The target was a DUF3124 domain-containing protein from Flavobacteriales, possibly a single domain of it: MKYLLLFLASSLLLFGCENKVPNQETKITVKNHAVESLSGKSAKQKLTKKVYVPVYSNIYQSTRNDRTSLTSTLSIHNTSETDTLFITRIDYFDTQGKLVKKYLENPIYVNTFETIEYVVDEKDDSGGSGANFVVEWYGSEKLNPLFQAVMIGGLGSKSFSFTTEGVYFE

The starting design was a 78-residue minibinder: MYRIIVLVVGTSLVFEFDVELSKGKNTFKLEDEVDGQKFFISATAEKDDDDDDFEVTASVEDDDDDDYKAYGFAQPIQ

Modelled complex:
């Protein structure tokens, strides 16, 4: 019976009524407020959106043979006062376009005006001088989140920082 | 009124539908077709007396008997 998954997706109260008892359909457990079939209505189909965020785990300095390692921070800002931002994918690619790391196994959400961050430590030089994050996200049509990377490094006794902005690409 | 949002893991698909929700348990089942593939969406939104928000659980299956991991959310609208 494939419908077992449909009624028992949660480990909470949704499962408690039924368990592995093979049954005839026991309407009497009454799924509270009656199961509503939205017959004649279909869901609206939507697609997630993608953003490319340039990232640098190192940069060239005085010569093509010299590089400075950086700490890089991916910064995802929900700019909405009212709407939740959903993130379904955060993938890190190196300069050659090879996948280095997938940060999410499951979707996450970002509350109104919340920022989330992912840090690539200075010691992690795997990205190179032309890495990126690909962020896949979803939200209401008016939602316009801000995706940035912030890099910081040192050169002798001086420190410096810079940012990049995400670019939509579908 | 609430908008139920179902995110289908491993795909770019999102299903939305607008429903009225009552305290307690609300279960919805829908069918939809995407590019000739039929999907069966089930979502349960539940709110106890002590909670401020509905919690949603969701499952998605297609007509080839593939199961998809799915995440559901409910947002108030209007």
């Amino acid at each position: 019976m494939k419908y077992l998954l449909l009624f028992l997706a949660s480990s909470l109260l949704l499962f408690g009524c039924e368990n592995k008892v093979p049954n005839q359909e026991t309407k009497i457990t009454v799924k509270n407020h009656a199961v509503e079939s939205l017959s004649g209505k279909s869901a609206k189909q939507k697609l997630t959106k993608k953003v490319y965020v340039p990232v640098y785990s190192n940069i060239y300095q005085s010569t093509r043979n010299d590089r400075t390692s950086l700490t890089s921070t991916l910064s995802i800002h929900n700019t909405s006062e009212t709407d939740t931002l959903f993130i379904t994918r955060i993938d890190y690619f190196d300069t050659q376009g090879k996948l280095v790391k997938k940060y999410l196994e499951n979707p996450i959400y970002v509350n109104t005006f919340e920022t989330i961050e992912y840090v690539v430590d200075e010691k992690d030089d795997s990205g190179g001088s032309g890495a990126n994050f690909v962020v896949e996200w979803y939200g209401s049509e008016k939602l316009n989140p801000l995706f940035q990377a912030v890099m910081i490094g040192g050169l002798g006794s001086k420190s410096f920082s810079f940012t990049t902005e995400g670019v939509y690409f579908e | 009124m609430y908008r139920i949002i179902v995110l289908v893991v491993g795909t770019s698909l999102v299903f939305e539908f607008d429903v009225e929700l009552s305290k307690g348990k609300n279960t919805f089942k829908l069918e939809d077709e995407v590019d000739g593939q039929k999907f069966f969406i089930s979502a349960t939104a539940e709110k106890d007396d002590d909670d401020d928000d509905f919690e949603v659980t969701a499952s998605v299956e297609d007509d080839d008997d593939d199961d998809y991991k799915a995440y559901g959310f409910a947002q108030p609208i209007q």

The binder's second strand paired, backbone to backbone, with the target strand bearing Lys44, Gln45 and Lys46. On one side, the binder's first and seventh strands covered target Phe86, Pro107 and Tyr138. On the other, its third strand followed the target loop from Val35 to Ala43. All structures and binding changes described here were predicted by computation, and none was observed experimentally. Each mutant was made from the best design so far, and its replacements were kept only if it surpassed that design.

The first mutant was Val14→Asp. The valine, in the second strand, shared backbone hydrogen bonds with target Lys46 and rested against that lysine and Tyr138. This variant was predicted to engage the target far less strongly than the starting design, and no reliable arrangement of the complex emerged. Aspartate forms strands poorly and is costly to bury, which probably outweighed any attraction to the lysine.

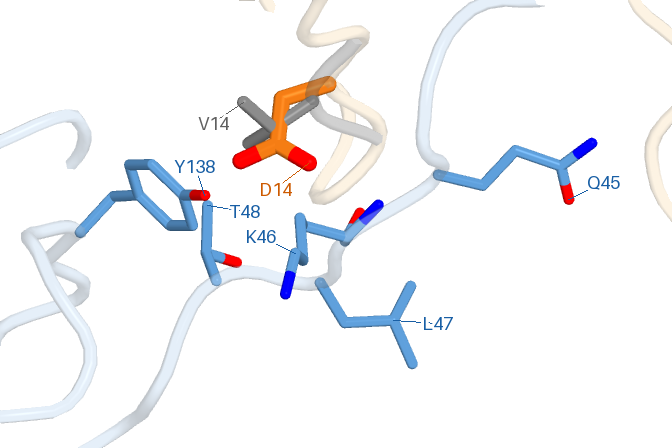
Val14→Asp on the earlier design's pose, with the old side chain gray, the new one orange, and target residues including Lys46 and Tyr138 blue. Dashes in these pictures mark polar contacts in a single prediction; some don't hold up in repeat predictions, and the text doesn't count them.

In Val9→Leu/Glu16→Gln/Phe73→Asn, the valine had touched target Pro107 and the phenylalanine target Phe86. Glu16 had paired with the backbone of target Lys44, leaned on Lys46 and hydrogen-bonded to Tyr138. With these replacements in place, predicted binding was much weaker, and the binder could not be placed with confidence. Losing both an aromatic contact and a negative charge near the lysines may have been responsible, but the effects could not be separated.

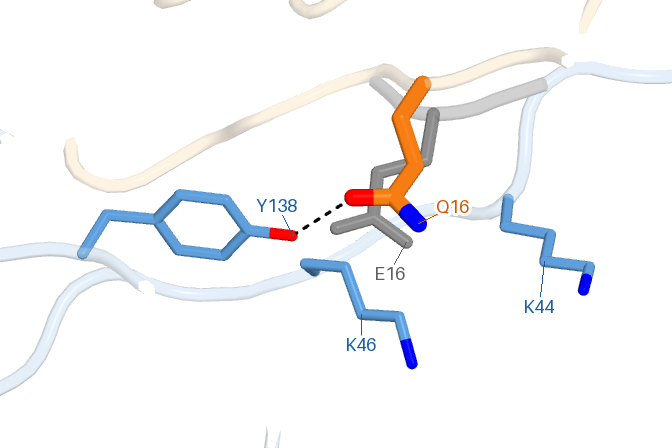
Glu16→Gln beside target Lys44, Lys46 and Tyr138.

Lys23→Val changed a loop residue that had no lasting contact with the target. Upon this replacement, the complex was predicted to form more readily, making this the best design so far. The valine made no steady contact either. Elsewhere, binder Asp53 gained a hydrogen bond to target Thr84, and binder Arg3 came near the like charge of target Lys44. The benefit seemed indirect, and the contacts did not clearly explain it.

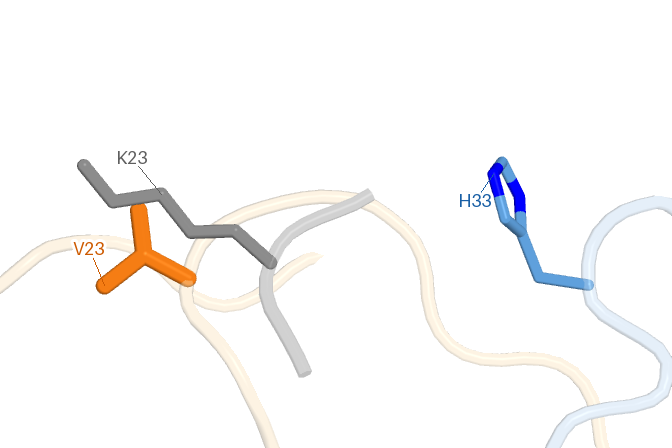
Lys23→Val near target His33.

Ser12→Ala/Leu13→Met/Gln75→Glu altered a serine hydrogen-bonded to target Thr48, a leucine grazing target Lys46 and a glutamine grazing target Thr84. In the model, this combination hurt binding. Ala12 kept the backbone pairing but lost a further hydrogen bond to Thr48, while the other two positions remained peripheral. The binder moved and its Asp53 let go of Thr84, so weakened polar contacts may have contributed.

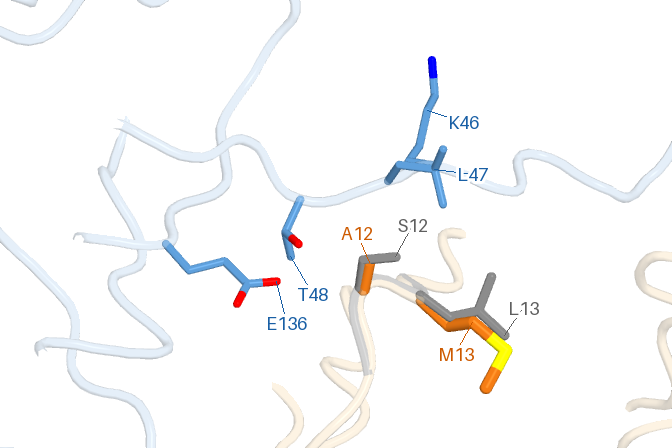
Ser12→Ala and Leu13→Met near target Lys46, Thr48 and Glu136.

Next came Phe28→Glu/Glu55→His/Gln75→Glu. The phenylalanine lay against target Glu36 and Leu38, while Glu55 and Gln75 only brushed target Tyr109 and Thr84, respectively. This mutant was predicted to underperform the best design so far. In the repositioned binder, Glu28 scarcely reached target Lys41, His55 had no stable partner and Glu75 stayed marginal. Taking the ring away from target Leu38 was one plausible cost.

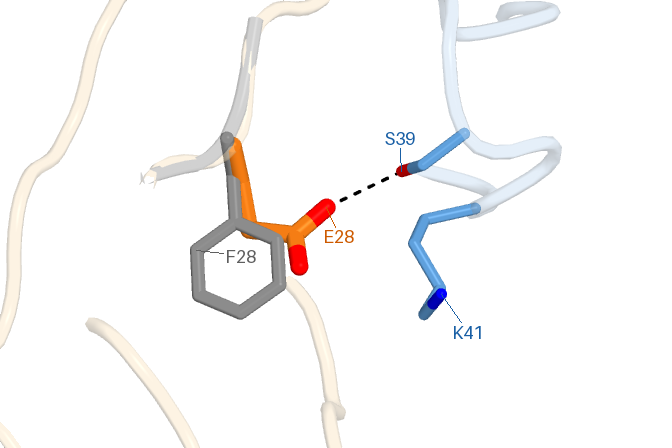
Phe28→Glu near target Ser39 and Lys41.

Asp66→Asn neutralized a loop residue with no regular partner on the target. The variant engaged the target less strongly than the best design so far, according to the prediction. The asparagine also stayed clear. Binder Ser22 and Val23 picked up target His33, but hydrogen bonds from binder Ser12 to target Thr48 and from binder Asp53 to target Thr84 disappeared. Nothing local accounted for the result.

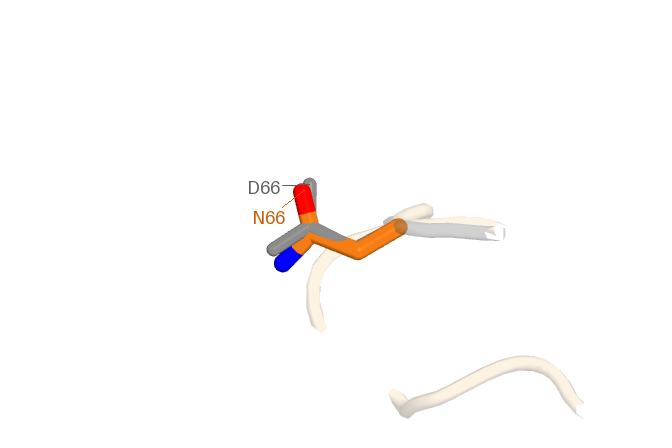
Asp66→Asn, with no target residue close enough to draw.

In Phe15→Val/Lys29→His/Glu55→Ser, the phenylalanine had covered target Ala43 and Gln45, the lysine had skimmed target Glu36 and Leu38, and the glutamate had skimmed target Tyr109. With these in place, modelled binding was far weaker. Val15 hardly reached target Lys44, His29 remained peripheral and Ser55 had no steady contact. The binder shifted, and its Glu16 no longer lay against target Tyr138. Valine was probably too small to fill the space the ring had left, though it was not tested alone.

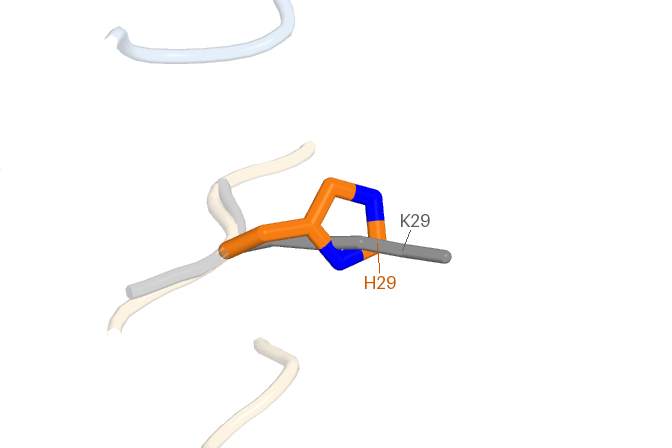
Lys29→His, with no target residue within drawing range.

Gln75→Glu was then tried by itself, at the seventh-strand position that grazed target Thr84. The complex was predicted to form less readily. The glutamate sat close to target Asp83, the binder was displaced, and hydrogen bonds to target Thr48 and Thr84 were lost. Repulsion between the acids was the likely cause, and this replacement may also have burdened the two earlier mutants that contained it.

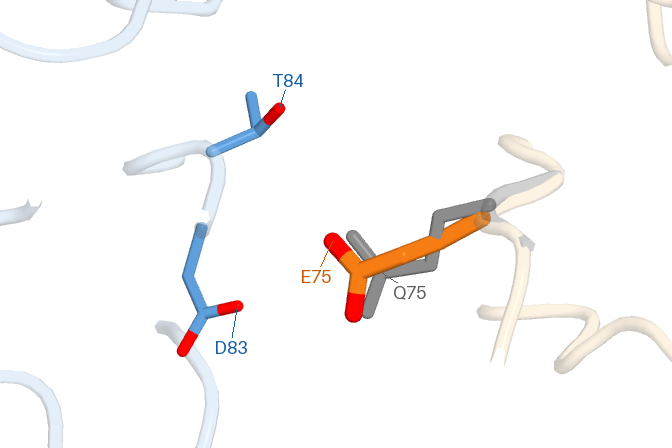
Gln75→Glu beside target Asp83 and Thr84.

Val34→Ile/Lys69→Thr/Gln75→Tyr changed the same glutamine, along with a valine resting on target Gln45 and a lysine hydrogen-bonded to target Asn106. The set hurt predicted binding badly. Ile34 preserved the Gln45 contact, but Thr69 lost Asn106. Tyr75 settled on target Phe86, while binder Leu7 came away from both Phe86 and Tyr138. The new ring may have disturbed existing packing, compounding the missing hydrogen bond.

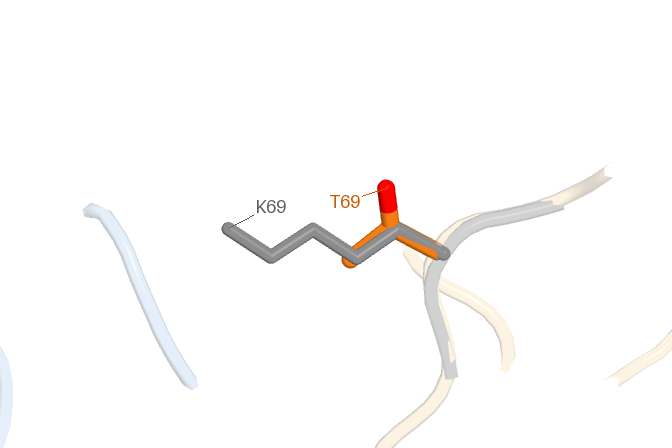
Lys69→Thr, with no target residue near enough to show.

In Leu13→Arg/Ser42→Thr/Gln78→Asn, only the leucine had reached the target, lightly touching Lys46. The mutant fell short of the best design so far in computed binding. Arg13 brushed target Gln45 and Lys46, and the other two stayed away. Binder Ser12 exchanged a hydrogen bond to target Thr48 for one to Glu136, and binder Leu7 left target Tyr138. An added positive charge beside a lysine may have been unfavorable.

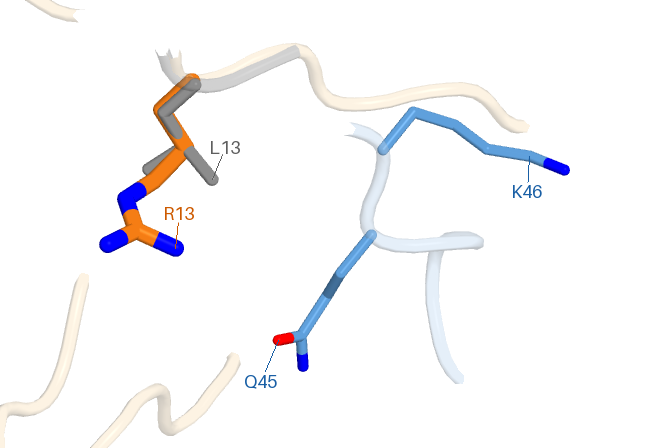
Leu13→Arg beside target Gln45 and Lys46.

Leu7→Phe/Phe28→Tyr/Asp32→Ser involved both flanks of the paired strand. The leucine lay among target Phe86, Thr88, Pro107 and Tyr138, the phenylalanine touched target Glu36 and Leu38, and the aspartate hydrogen-bonded to target Gln45. This variant was predicted to engage the target more strongly and became the best design so far. Phe7 kept the leucine's neighbors, and Tyr28 still touched Leu38. As the binder resettled, its Ser32 and Glu31 hydrogen-bonded to the backbone of target Ala43, and its Arg3 left target Lys44. Fuller aromatic packing and extended backbone pairing could both have helped.

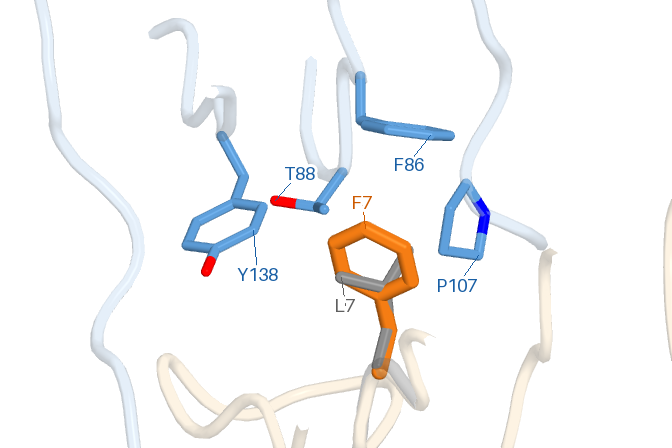
Leu7→Phe among target Phe86, Thr88, Pro107 and Tyr138.

In Ile5→Glu/Glu33→Lys/Asp51→Glu, the isoleucine had sat against target Phe86 and Tyr138, the backbone of Glu33 had bonded to target Gln45, and Asp51 had no steady partner. With these in place, binding was expected to be weaker than for the best design so far. Glu5 and Lys33 retained their predecessors' contacts, but the binder moved and its Glu16 slipped off target Lys46. A carboxylate was probably a poor match for the aromatic surface.

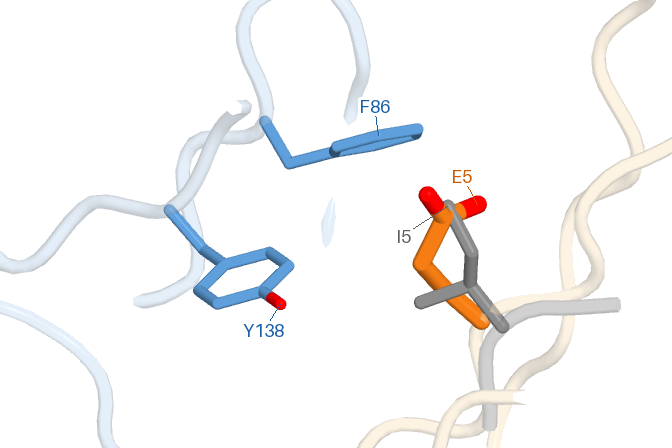
Ile5→Glu against target Phe86 and Tyr138.

Val14→Trp/Thr27→Met/Lys29→Gly replaced the valine beside target Lys46 and Tyr138, plus two third-strand residues that skirted the target loop around Glu36. The complex was predicted to form much less readily, and the model gave no trustworthy placement. Tryptophan may have been too bulky, and glycine may have loosened its strand. Together with the aspartate result, this suggested that position 14 preferred a compact nonpolar residue.

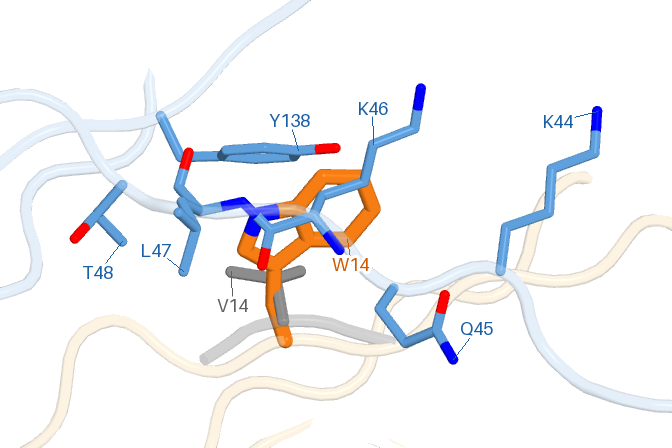
Val14→Trp on the earlier design's pose, near target Lys46 and Tyr138.

Ile5→Tyr/Glu16→Gln/Val23→Arg altered two residues bordering target Tyr138 and a loop valine that now grazed target Val30 and Asn32. The combination hurt binding in the prediction. Tyr5 still met target Phe86 and Tyr138, while Arg23 had no lasting contact. Gln16 kept its hydrogen bonds to target Lys44 and Tyr138 but no longer lay against the ring. The missing negative charge may have mattered, as may the return of a positive one at position 23.

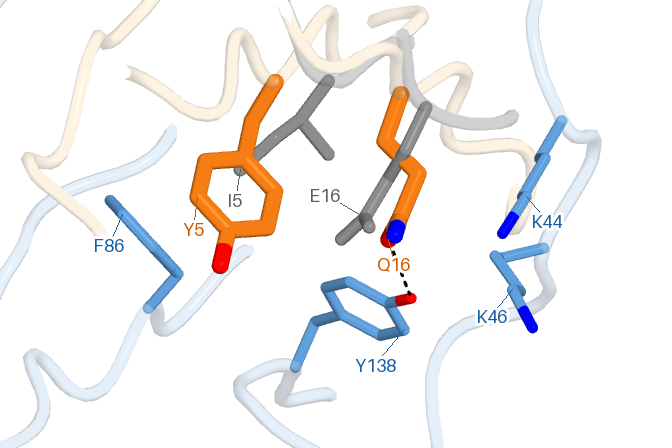
Glu16→Gln and Ile5→Tyr with target Lys44, Lys46, Phe86 and Tyr138.

Glu16→Lys changed only the glutamate beside target Lys44, Lys46 and Tyr138. This binder was predicted to underperform the best design so far by a wide margin, and no dependable complex was found. The reversed charge probably repelled the target's lysines, an explanation that also fitted both glutamine-containing mutants.

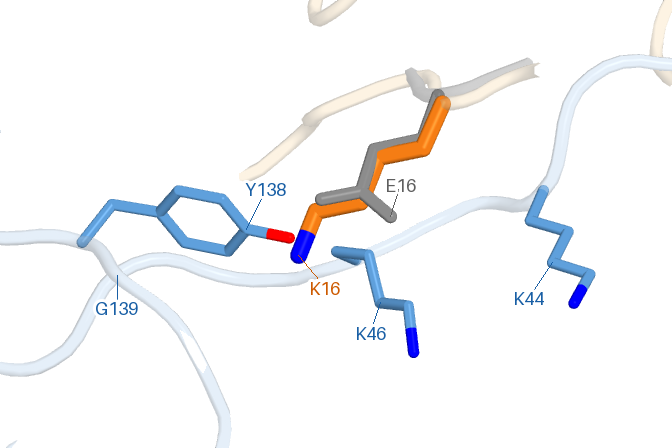
Glu16→Lys on the earlier design's pose, near target Lys44, Lys46 and Tyr138.

In Ile5→Leu/Leu30→Val/Pro76→Lys, the isoleucine had touched target Phe86 and Tyr138, the leucine had touched target Leu38, Ser42 and Ala43, and the proline had no steady contact. The variant was predicted to engage the target more strongly, and it became the best design so far. Leu5 kept both aromatic partners, binder Val30 only grazed target Lys41 and Ala43, and Lys76 stayed clear. The binder shifted, bringing its Glu55 against target Tyr109 and easing its Glu16 off the Tyr138 ring. Removing a proline may have regularized the seventh strand, but the contacts offered no clear explanation.

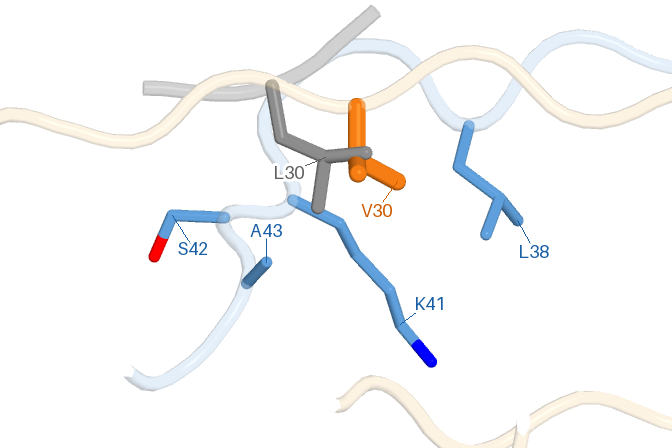
Leu30→Val near target Leu38, Lys41, Ser42 and Ala43.

Gly24→Asn added a side chain at a loop position that lightly touched target His33. With it in place, predicted binding was weaker. The asparagine leaned on target Lys31 and new hydrogen bonds appeared, but binder Leu5, Val9 and Glu55 lost target Tyr138, Pro107 and Tyr109, respectively. The new loop contacts seemed to draw the binder away from more valuable packing.

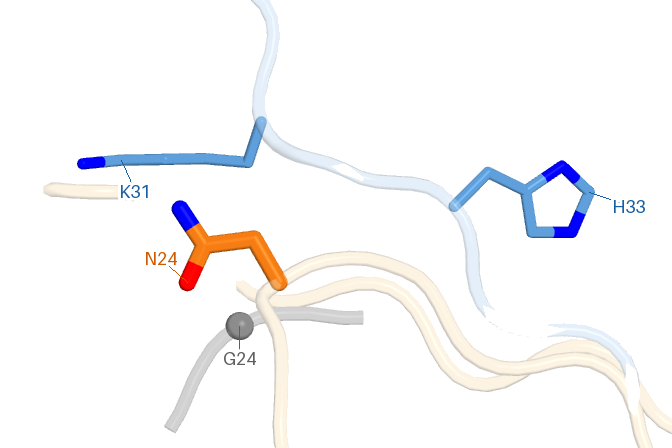
Gly24→Asn near target Lys31 and His33.

In Glu46→Met/Tyr68→Gln/Phe73→Leu, the glutamate had no stable partner, the tyrosine had brushed target Val21 and Pro22, and the phenylalanine had spanned target Thr84, Phe86 and Tyr109. Upon these replacements, the modelled complex formed far less readily. Met46 and Gln68 made no steady contact, and Leu73 reached only Phe86. The binder moved, and its Leu5 and Val9 left target Tyr138 and Pro107. Losing the broad ring was a likely contributor, consistent with the earlier mutant containing Asn73, although neither replacement was tested alone.

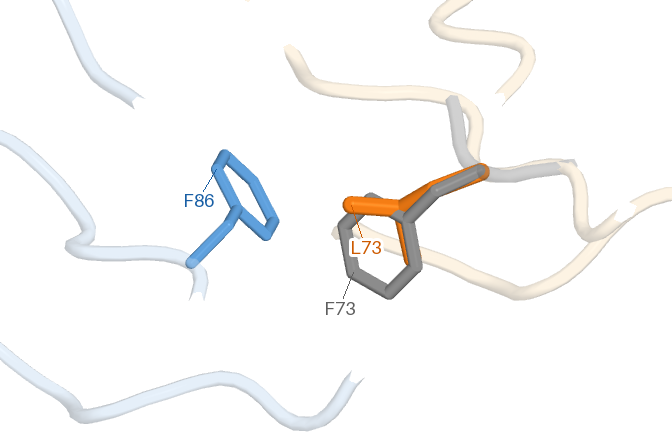
Phe73→Leu beside target Phe86.

The best design overall carried Ile5→Leu/Leu7→Phe/Lys23→Val/Phe28→Tyr/Leu30→Val/Asp32→Ser/Pro76→Lys. It was predicted to bind far better than the starting design, with a confidently modelled interface. Its sequence was: MYRILVFVVGTSLVFEFDVELSVGKNTYKVESEVDGQKFFISATAEKDDDDDDFEVTASVEDDDDDDYKAYGFAQKIQ

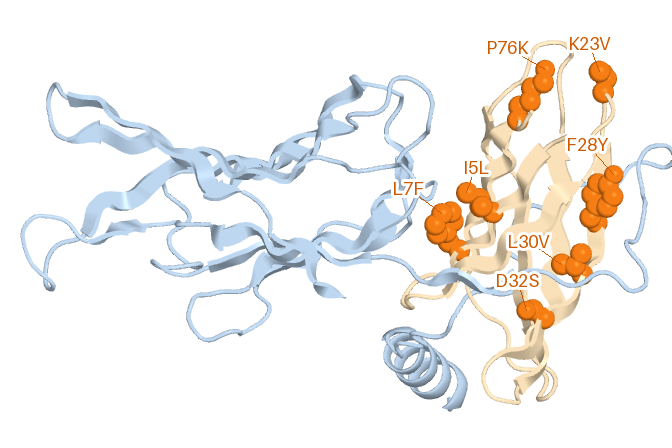
The whole final complex, with the target pale blue, the binder pale orange and the side chains that differ from the start as orange spheres.

The predictions favored a binder that paired its second strand with target Lys44 through Thr48, using a compact nonpolar valine at position 14, a glutamate at 16 near the lysines, and a phenylalanine at 15 over target Ala43 and Gln45. They favored nonpolar cover for target Phe86, Pro107 and Tyr138, supplied by binder Leu5, Phe7, Val9 and Phe73. At the edges, the best design had an aromatic residue at 28, a small serine at 32 bonding to target Ala43 and Gln45, and a lysine at 69 reaching target Asn106. Many of these preferences rested on combined replacements and remained tentative.

The clearest things to avoid, each tested alone, were aspartate at binder position 14, lysine at 16, glutamate at 75 near target Asp83, and asparagine at loop positions 24 and 66. The predictions also tended to disfavor shrinking the rings at 15 and 73, or gaining peripheral contacts at the expense of packing around target Phe86 and Tyr138.